Shaping a nanobody against a tryptophan-rich protein from Nostoc

The target is a tryptophan-rich protein from the cyanobacterium Nostoc, possibly just one domain of it.

Target sequence: MTKKQKFPYLLGSKWTAQKKVDGWRHFQVVNRKNQGKWVYAEMVAACDPKVRFWINAKLLQDNSQWQAGWQTLQQIDELQQS

The binder is a nanobody, and it starts as: QVKLEESGGGLVQAGGSLRLSCAASGSTSSIFSMGWFRQAPGKEREFVADIILSSGDTYYADSVKGRFTIYRDNYKNTVYLQMNSLKPEDTAVYYCNAQLAYSPDEYWGQGTQVTVSS

Modelled complex:
């Protein structure tokens, strides 16, 4: 059938935004949805449950915008220096 | 908020070619990818090809690799599917699909019939 993007560990995963999203950097995936070819993740800010949005999970794979895990600013800088 | 209009379907002999077009209008800046699905009678709708509008990256179903090519125009509002070396099993209604970056909502065209005679 169709090839679909695979994210076996997406639900519950933690992410750090390279630039603040609505004032926050740390998000956790609380929901996922397959739609057409893509997988979407619903992101919720770690410290503010009112800050939430959907994102195409392909964009989470873009390290210029997202890093896996809840990283500090120092950790993000060290990861990008390589 | 996105409207899709397909064109280019028709009847063609096996081995022939067709080019499908899909024009997007409305909130087109929200579109992450555009692509094509198809549905033959009595079968489920299946993925054919897709293109990420910002990067130009393309994806194909195994059954069409090497025969079909998806590409976009300079304005990124129209996507084309060049279908070469057509086979009778390619006969289906072809639907244009648009998927968004920040919403799981998707949009479909009304479909265009492609019929490949042996």
């Amino acid at each position: 059938m169709t090839k679909k993007q695979k994210f076996p560990y997406l639900l519950g995963s933690k992410w750090t935004a390279q630039k603040k999203v609505d004032g926050w950097r740390h998000f956790q995936v609380v929901n996922r949805k397959n739609q057409g070819k893509w997988v979407y993740a619903e992101m919720v800010a770690a410290c503010d449950p009112k800050v939430r949005f959907w994102i195409n999970a392909k964009l989470l794979q873009d390290n210029s915008q997202w890093q896996a895990g809840w990283q500090t600013l120092q950790q993000i800088d060290e990861l990008q220096q390589s | 908020q996105v409207k899709l209009e397909e064109s280019g379907g028709g009847l063609v002999q096996a081995g022939g070619s067709l080019r499908l077009s899909c024009a997007a209008s409305g909130s087109t800046s929200s579109i992450f990818s555009m692509g094509w699905f198809r549905q033959a009678p009595g079968k489920e709708r299946e993925f054919v090809a897709d293109i990420i509008l910002s990067s130009g990256d393309t994806y194909y179903a195994d059954s069409v690799k090497g025969r079909f090519t998806i590409y976009r125009d300079n304005y990124k509002n129209t996507v084309y599917l060049q279908m070469n070396s057509l086979k009778p099993e390619d006969t289906a209604v072809y639907y244009c699909n648009a998927q968004l970056a920040y919403s799981p909502d998707e949009y479909w065209g009304q479909g265009t019939q492609v019929t490949v005679s042996s």

The site spans target strand residues K33, Q35, W38, Y40 and F53 through N56, loop residues including G36 and K37, and helical K58 and L59. Numbering is sequential along each chain, with no antibody scheme. Every structure and binding change here comes from computer prediction, not measurement. Each step modifies the incumbent, the best design so far, and is compared with it.

Problem: In the binder's CDR3, Y102 rests against target I55 and L59, while S103 grazes target Y40 and W54. What follows from Y to K at position 102 with S to A at position 103?

Solution: The pair is predicted to be harmful, and no reliable pose emerges. Lysine probably suits those hydrophobic neighbors poorly, though either substitution could be responsible.

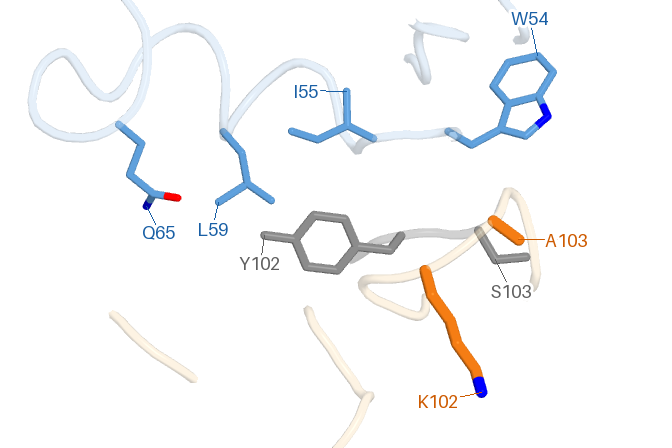
Y102K and S103A (old side chains gray, new orange) are laid onto the incumbent's pose near target W54, I55 and L59 (blue). The close-ups each come from a single predicted structure, whose polar contacts are dashed; the text counts only contacts that most of the models share.

Problem: D50, in the binder's CDR2, lies against target K37. What does D to K at position 50 do?

Solution: The predicted effect is negative, and the binder's placement becomes uncertain. A long, positive side chain may crowd and repel the target's lysine.

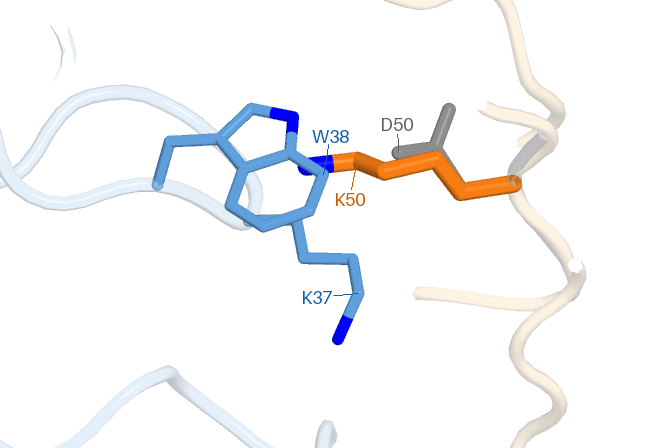
D50K is overlaid on the incumbent's pose beside target K37 and W38.

Problem: How about D to A at position 50, shortening that same neighbor of target K37?

Solution: This is predicted to stabilize the complex greatly, and the variant becomes the incumbent. A50 makes no consistent target contact. The aspartate touched K37 without forming a salt bridge, so it may have been a partly buried charge earning nothing in return. A small, neutral residue would relieve that cost, as lysine could not.

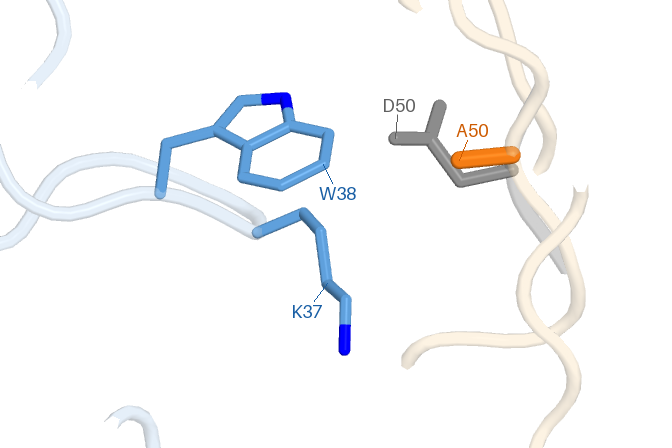
D50A appears with target K37 and W38.

Problem: In CDR3, Q99 hydrogen bonds to the backbone of target Q35 and K37 and touches G36 and W38. Binder E106 hydrogen bonds to target Q35. What comes of Q to G at position 99 with E to T at position 106?

Solution: Together they are predicted to be very harmful, leaving no trustworthy pose. Glycine has no side chain to grip the target's backbone, a plausible cause, but threonine's share is unknown.

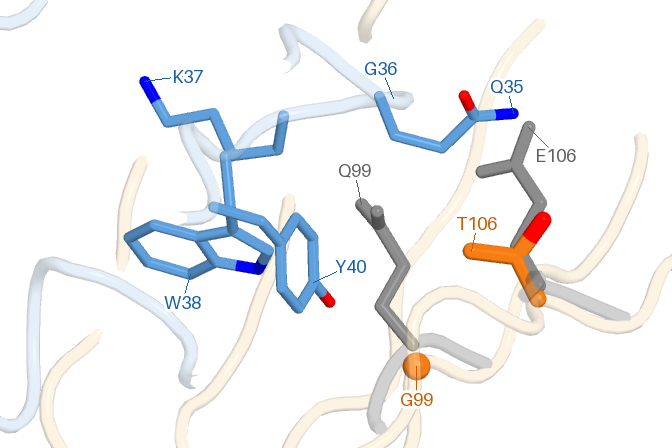
Q99G and E106T are superimposed on the incumbent's pose along target Q35, G36, K37 and W38.

Problem: F32, in CDR1, nestles among target W38, N56, K58 and L59. What is the effect of F to D at position 32?

Solution: A large destabilization is predicted, with no dependable arrangement of the chains. Aspartate likely forfeits the ring's broad packing and puts a charge against nonpolar surface.

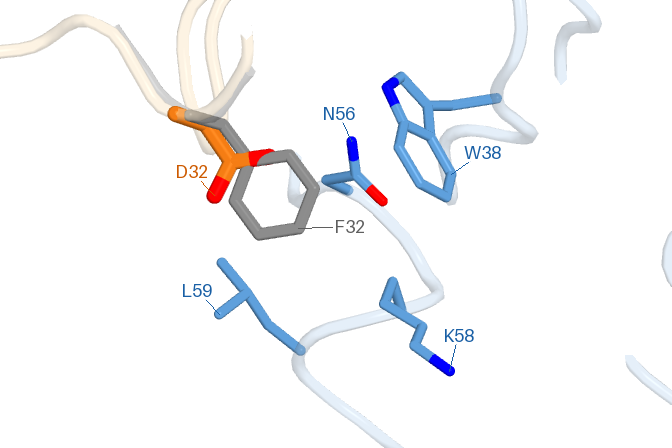
D32 replaces F32 on the incumbent's pose, amid target W38, N56, K58 and L59.

Problem: P104, in CDR3, sits against target K33, Y40 and W54. How does P to A at position 104 fare?

Solution: The predicted effect is strongly negative, and the pose is unresolved. Proline rings stack well on aromatics and stiffen loops, and alanine may sacrifice both advantages.

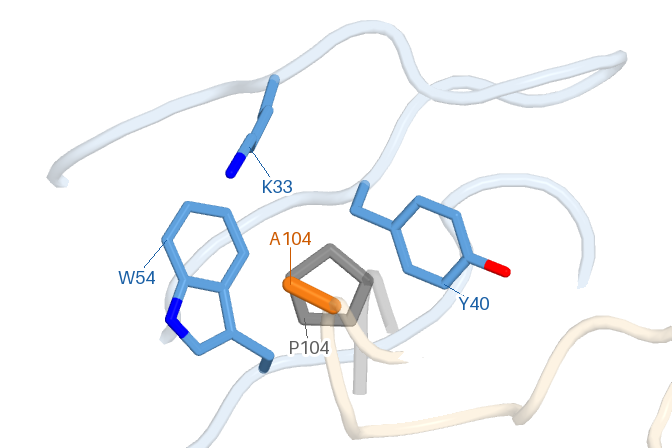
P104A is laid onto the incumbent's pose by target K33, Y40 and W54.

Problem: Binder A101 shares a backbone-to-backbone hydrogen bond with target N56, and Y102 contacts target I55 and L59. What happens with A to N at position 101 plus Y to R at position 102?

Solution: The combination is predicted to destabilize the complex severely, and it yields no credible pose. Again a positive charge replaces the tyrosine facing a hydrophobic patch, though asparagine could also disturb the backbone pairing.

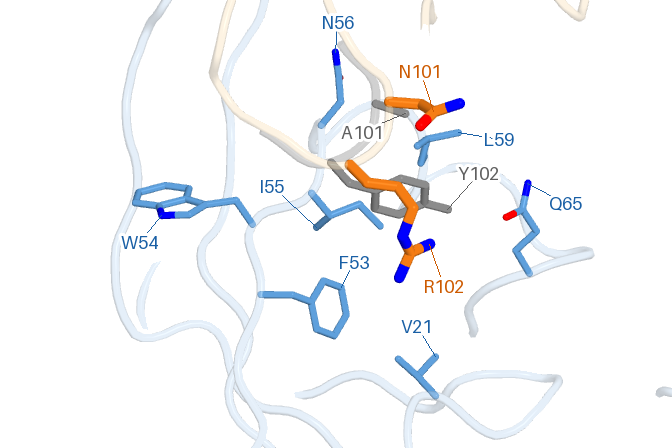
A101N and Y102R are overlaid on the incumbent's pose near target I55, N56 and L59.

Problem: The binder's Y59, in CDR2, touches target K37 and W38 and hydrogen bonds to K58. Its E106 still bonds to target Q35. What about Y to E at position 59 with E to L at position 106?

Solution: The pair is predicted to be helpful, and both substitutions enter the incumbent. E59 forms a salt bridge with target K37, and L106 lies against target Q35. Binder Y102 also reaches target F53, and the backbone of P104 gains a hydrogen bond to target Q35. Charge pairing and a better-seated CDR3 could both contribute.

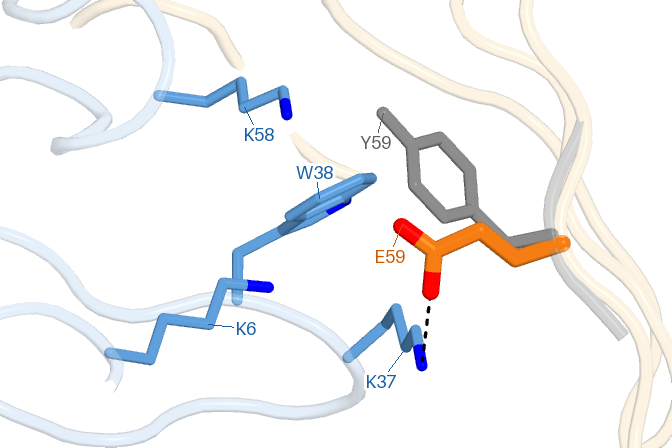
Y59E is shown with target K6, K37, W38 and K58.

Problem: Binder L106 now leans on target Q35. What does the reversal, L to E at position 106, do?

Solution: It is predicted to be harmful. Glutamate recovers its hydrogen bond to target Q35, but the P104 backbone loses its own, and binder I52 loses touch with target K58. This isolates a benefit of leucine, which may leave Q35 free to engage the loop's backbone.

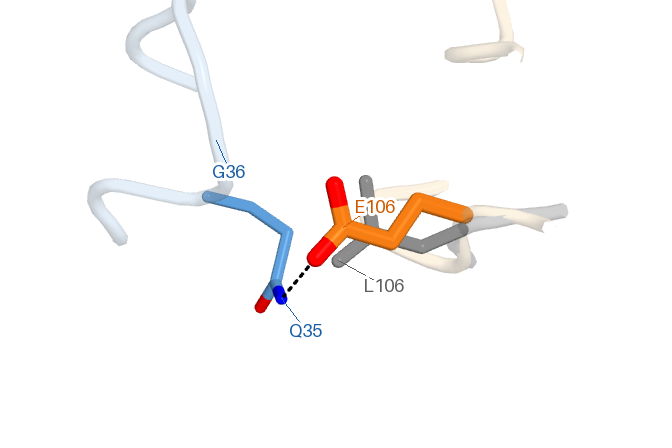
L106E appears beside target Q35 and G36.

Problem: The binder's S33, in CDR1, touches target W38 and hydrogen bonds to it. What results from S to A at position 33?

Solution: The predicted effect is negative. Alanine still touches W38, but the hydrogen bond disappears, as does the contact between binder Q99 and target G36. A side-chain oxygen here seems to help position the tryptophan.

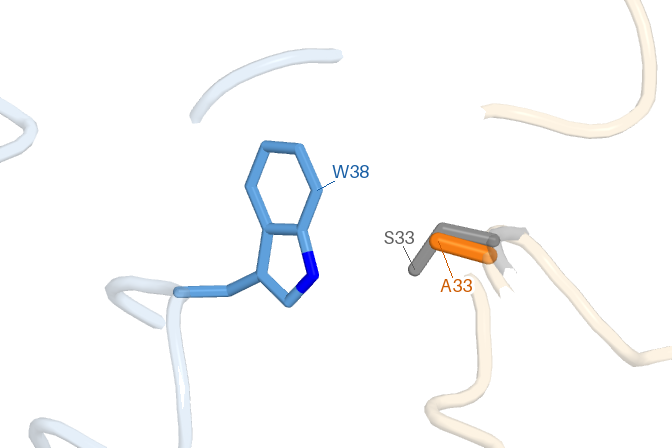
S33A is drawn next to target W38.

Problem: Binder F32 still contacts target W38, N56, K58 and L59. How does F to M at position 32 compare?

Solution: Methionine is predicted to be very harmful. It touches the same target residues, so the contacts alone do not explain the drop. A flexible chain may fill the space less well than a flat, rigid ring.

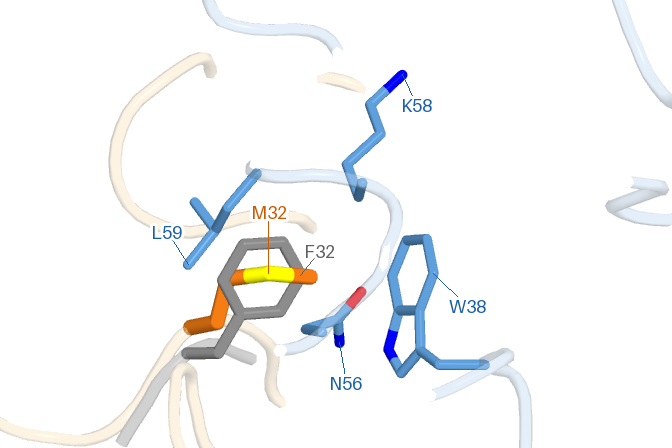
F32M is shown among target W38, N56, K58 and L59.

Problem: Binder E59 forms a salt bridge with target K37. What changes with E to D at position 59?

Solution: The substitution is predicted to be harmless but no advance, so the incumbent stays. D59 keeps the bridge and also touches target M1 and K3, while binder Y102 loses target F53. Either acid apparently reaches the lysine.

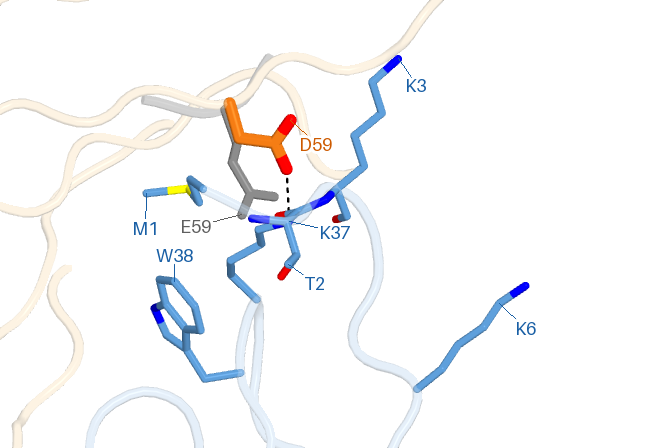
E59D appears with target M1, K3 and K37.

Problem: Binder F32 sits between target W38, N56, K58 and L59, and A101 pairs with the backbone of target N56. What follows from F to G at position 32 with A to W at position 101?

Solution: The prediction is a sharp destabilization, without a convincing pose. Tryptophan does not appear to make up for the missing ring, and its bulk may do separate damage.

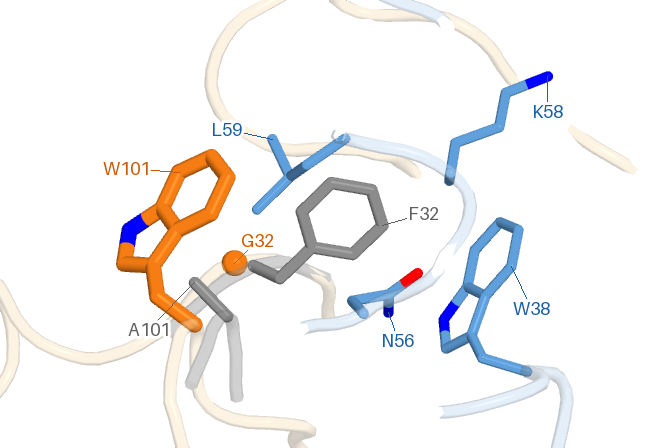
F32G and A101W are superimposed on the incumbent's pose near target W38, N56, K58 and L59.

Problem: Binder E59 pairs with target K37, and Y102 covers target F53, I55 and L59. What comes of E to L at position 59 with Y to V at position 102?

Solution: The predicted effect is heavily negative, and no pose can be trusted. Leucine cannot form the salt bridge, and valine is probably too short to cover the patch. Their contributions cannot be separated.

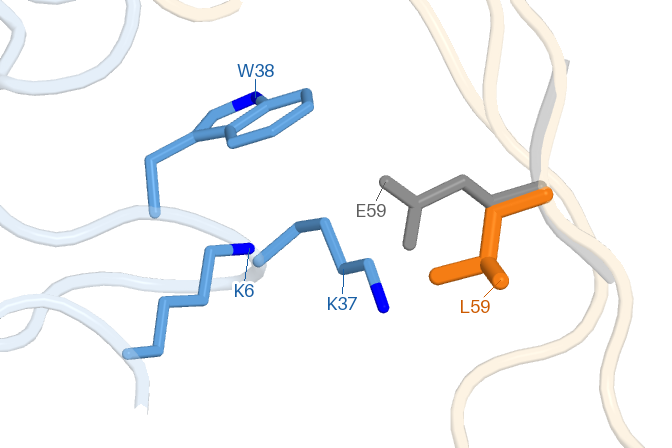
E59L is laid onto the incumbent's pose by target K6, K37 and W38.

Problem: Binder S33 bonds to target W38, and E59 to target K37. What is the result of S to D at position 33 with E to Y at position 59?

Solution: The pair is predicted to be roughly neutral, and the incumbent remains. D33 keeps the hydrogen bond to W38 and takes over the salt bridge to K37, while Y59 only brushes target W38 and K58. Binder F37, A50 and N97 also meet that lysine, with F37 leaving target G36. One acidic partner seems to compensate for the other.

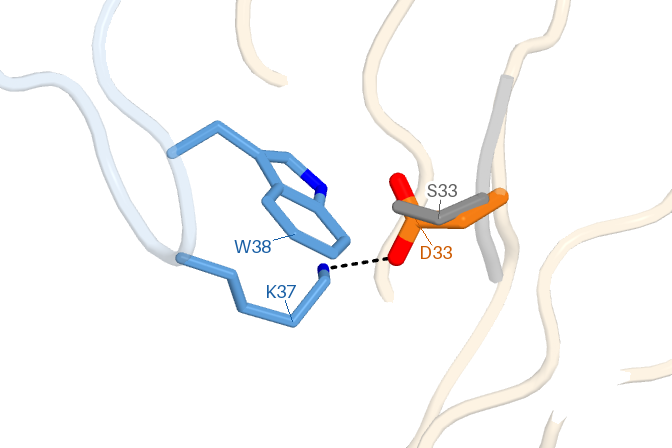
S33D is shown with target K37 and W38.

Problem: With binder F32 set against target W38, N56, K58 and L59, what does F to L at position 32 do?

Solution: Leucine is predicted to destabilize the complex greatly, and the binder has no well-defined placement. As with methionine, hydrophobicity seems insufficient without the ring's shape.

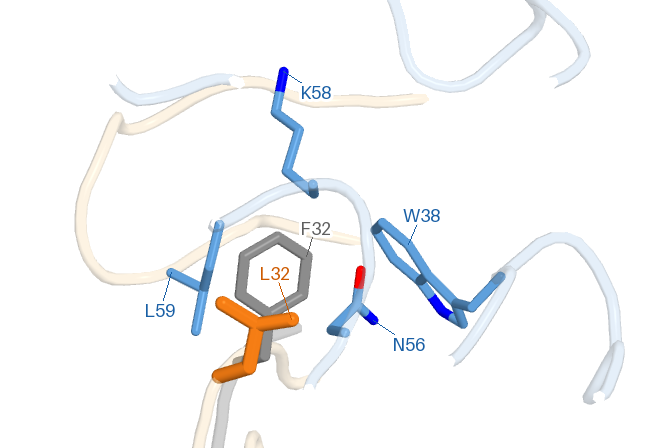
F32L is overlaid on the incumbent's pose amid target W38, N56, K58 and L59.

The best design carries three substitutions: D to A at position 50, Y to E at position 59 and E to L at position 106. It is predicted to bind far better than the start, with moderate confidence in the modelled interface.

Final sequence: QVKLEESGGGLVQAGGSLRLSCAASGSTSSIFSMGWFRQAPGKEREFVAAIILSSGDTEYADSVKGRFTIYRDNYKNTVYLQMNSLKPEDTAVYYCNAQLAYSPDLYWGQGTQVTVSS

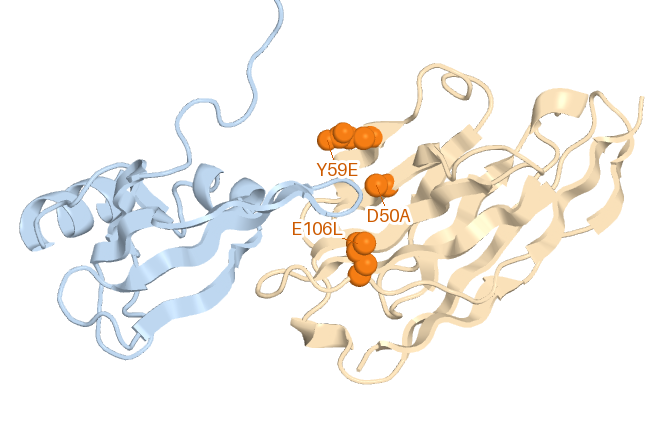
The whole final complex is shown with the target pale blue, the binder pale orange and the changed side chains as orange spheres.

For this target, the predictions favor phenylalanine at binder position 32, against target W38 and L59, and proline at 104, against target Y40 and W54. They favor a hydrogen-bonding side chain at 33, a small neutral one at 50, and leucine over glutamate at 106. Target K37 appears to welcome an acid placed to form a salt bridge, whether from position 59 or 33. Binder Q99, A101 and Y102 look worth keeping for their hydrogen bonds and hydrophobic coverage, though they were only changed in pairs. The predictions argue against charge at 50, trading the ring at 32 even for another hydrophobic residue, and, less certainly, positive or short side chains at 102.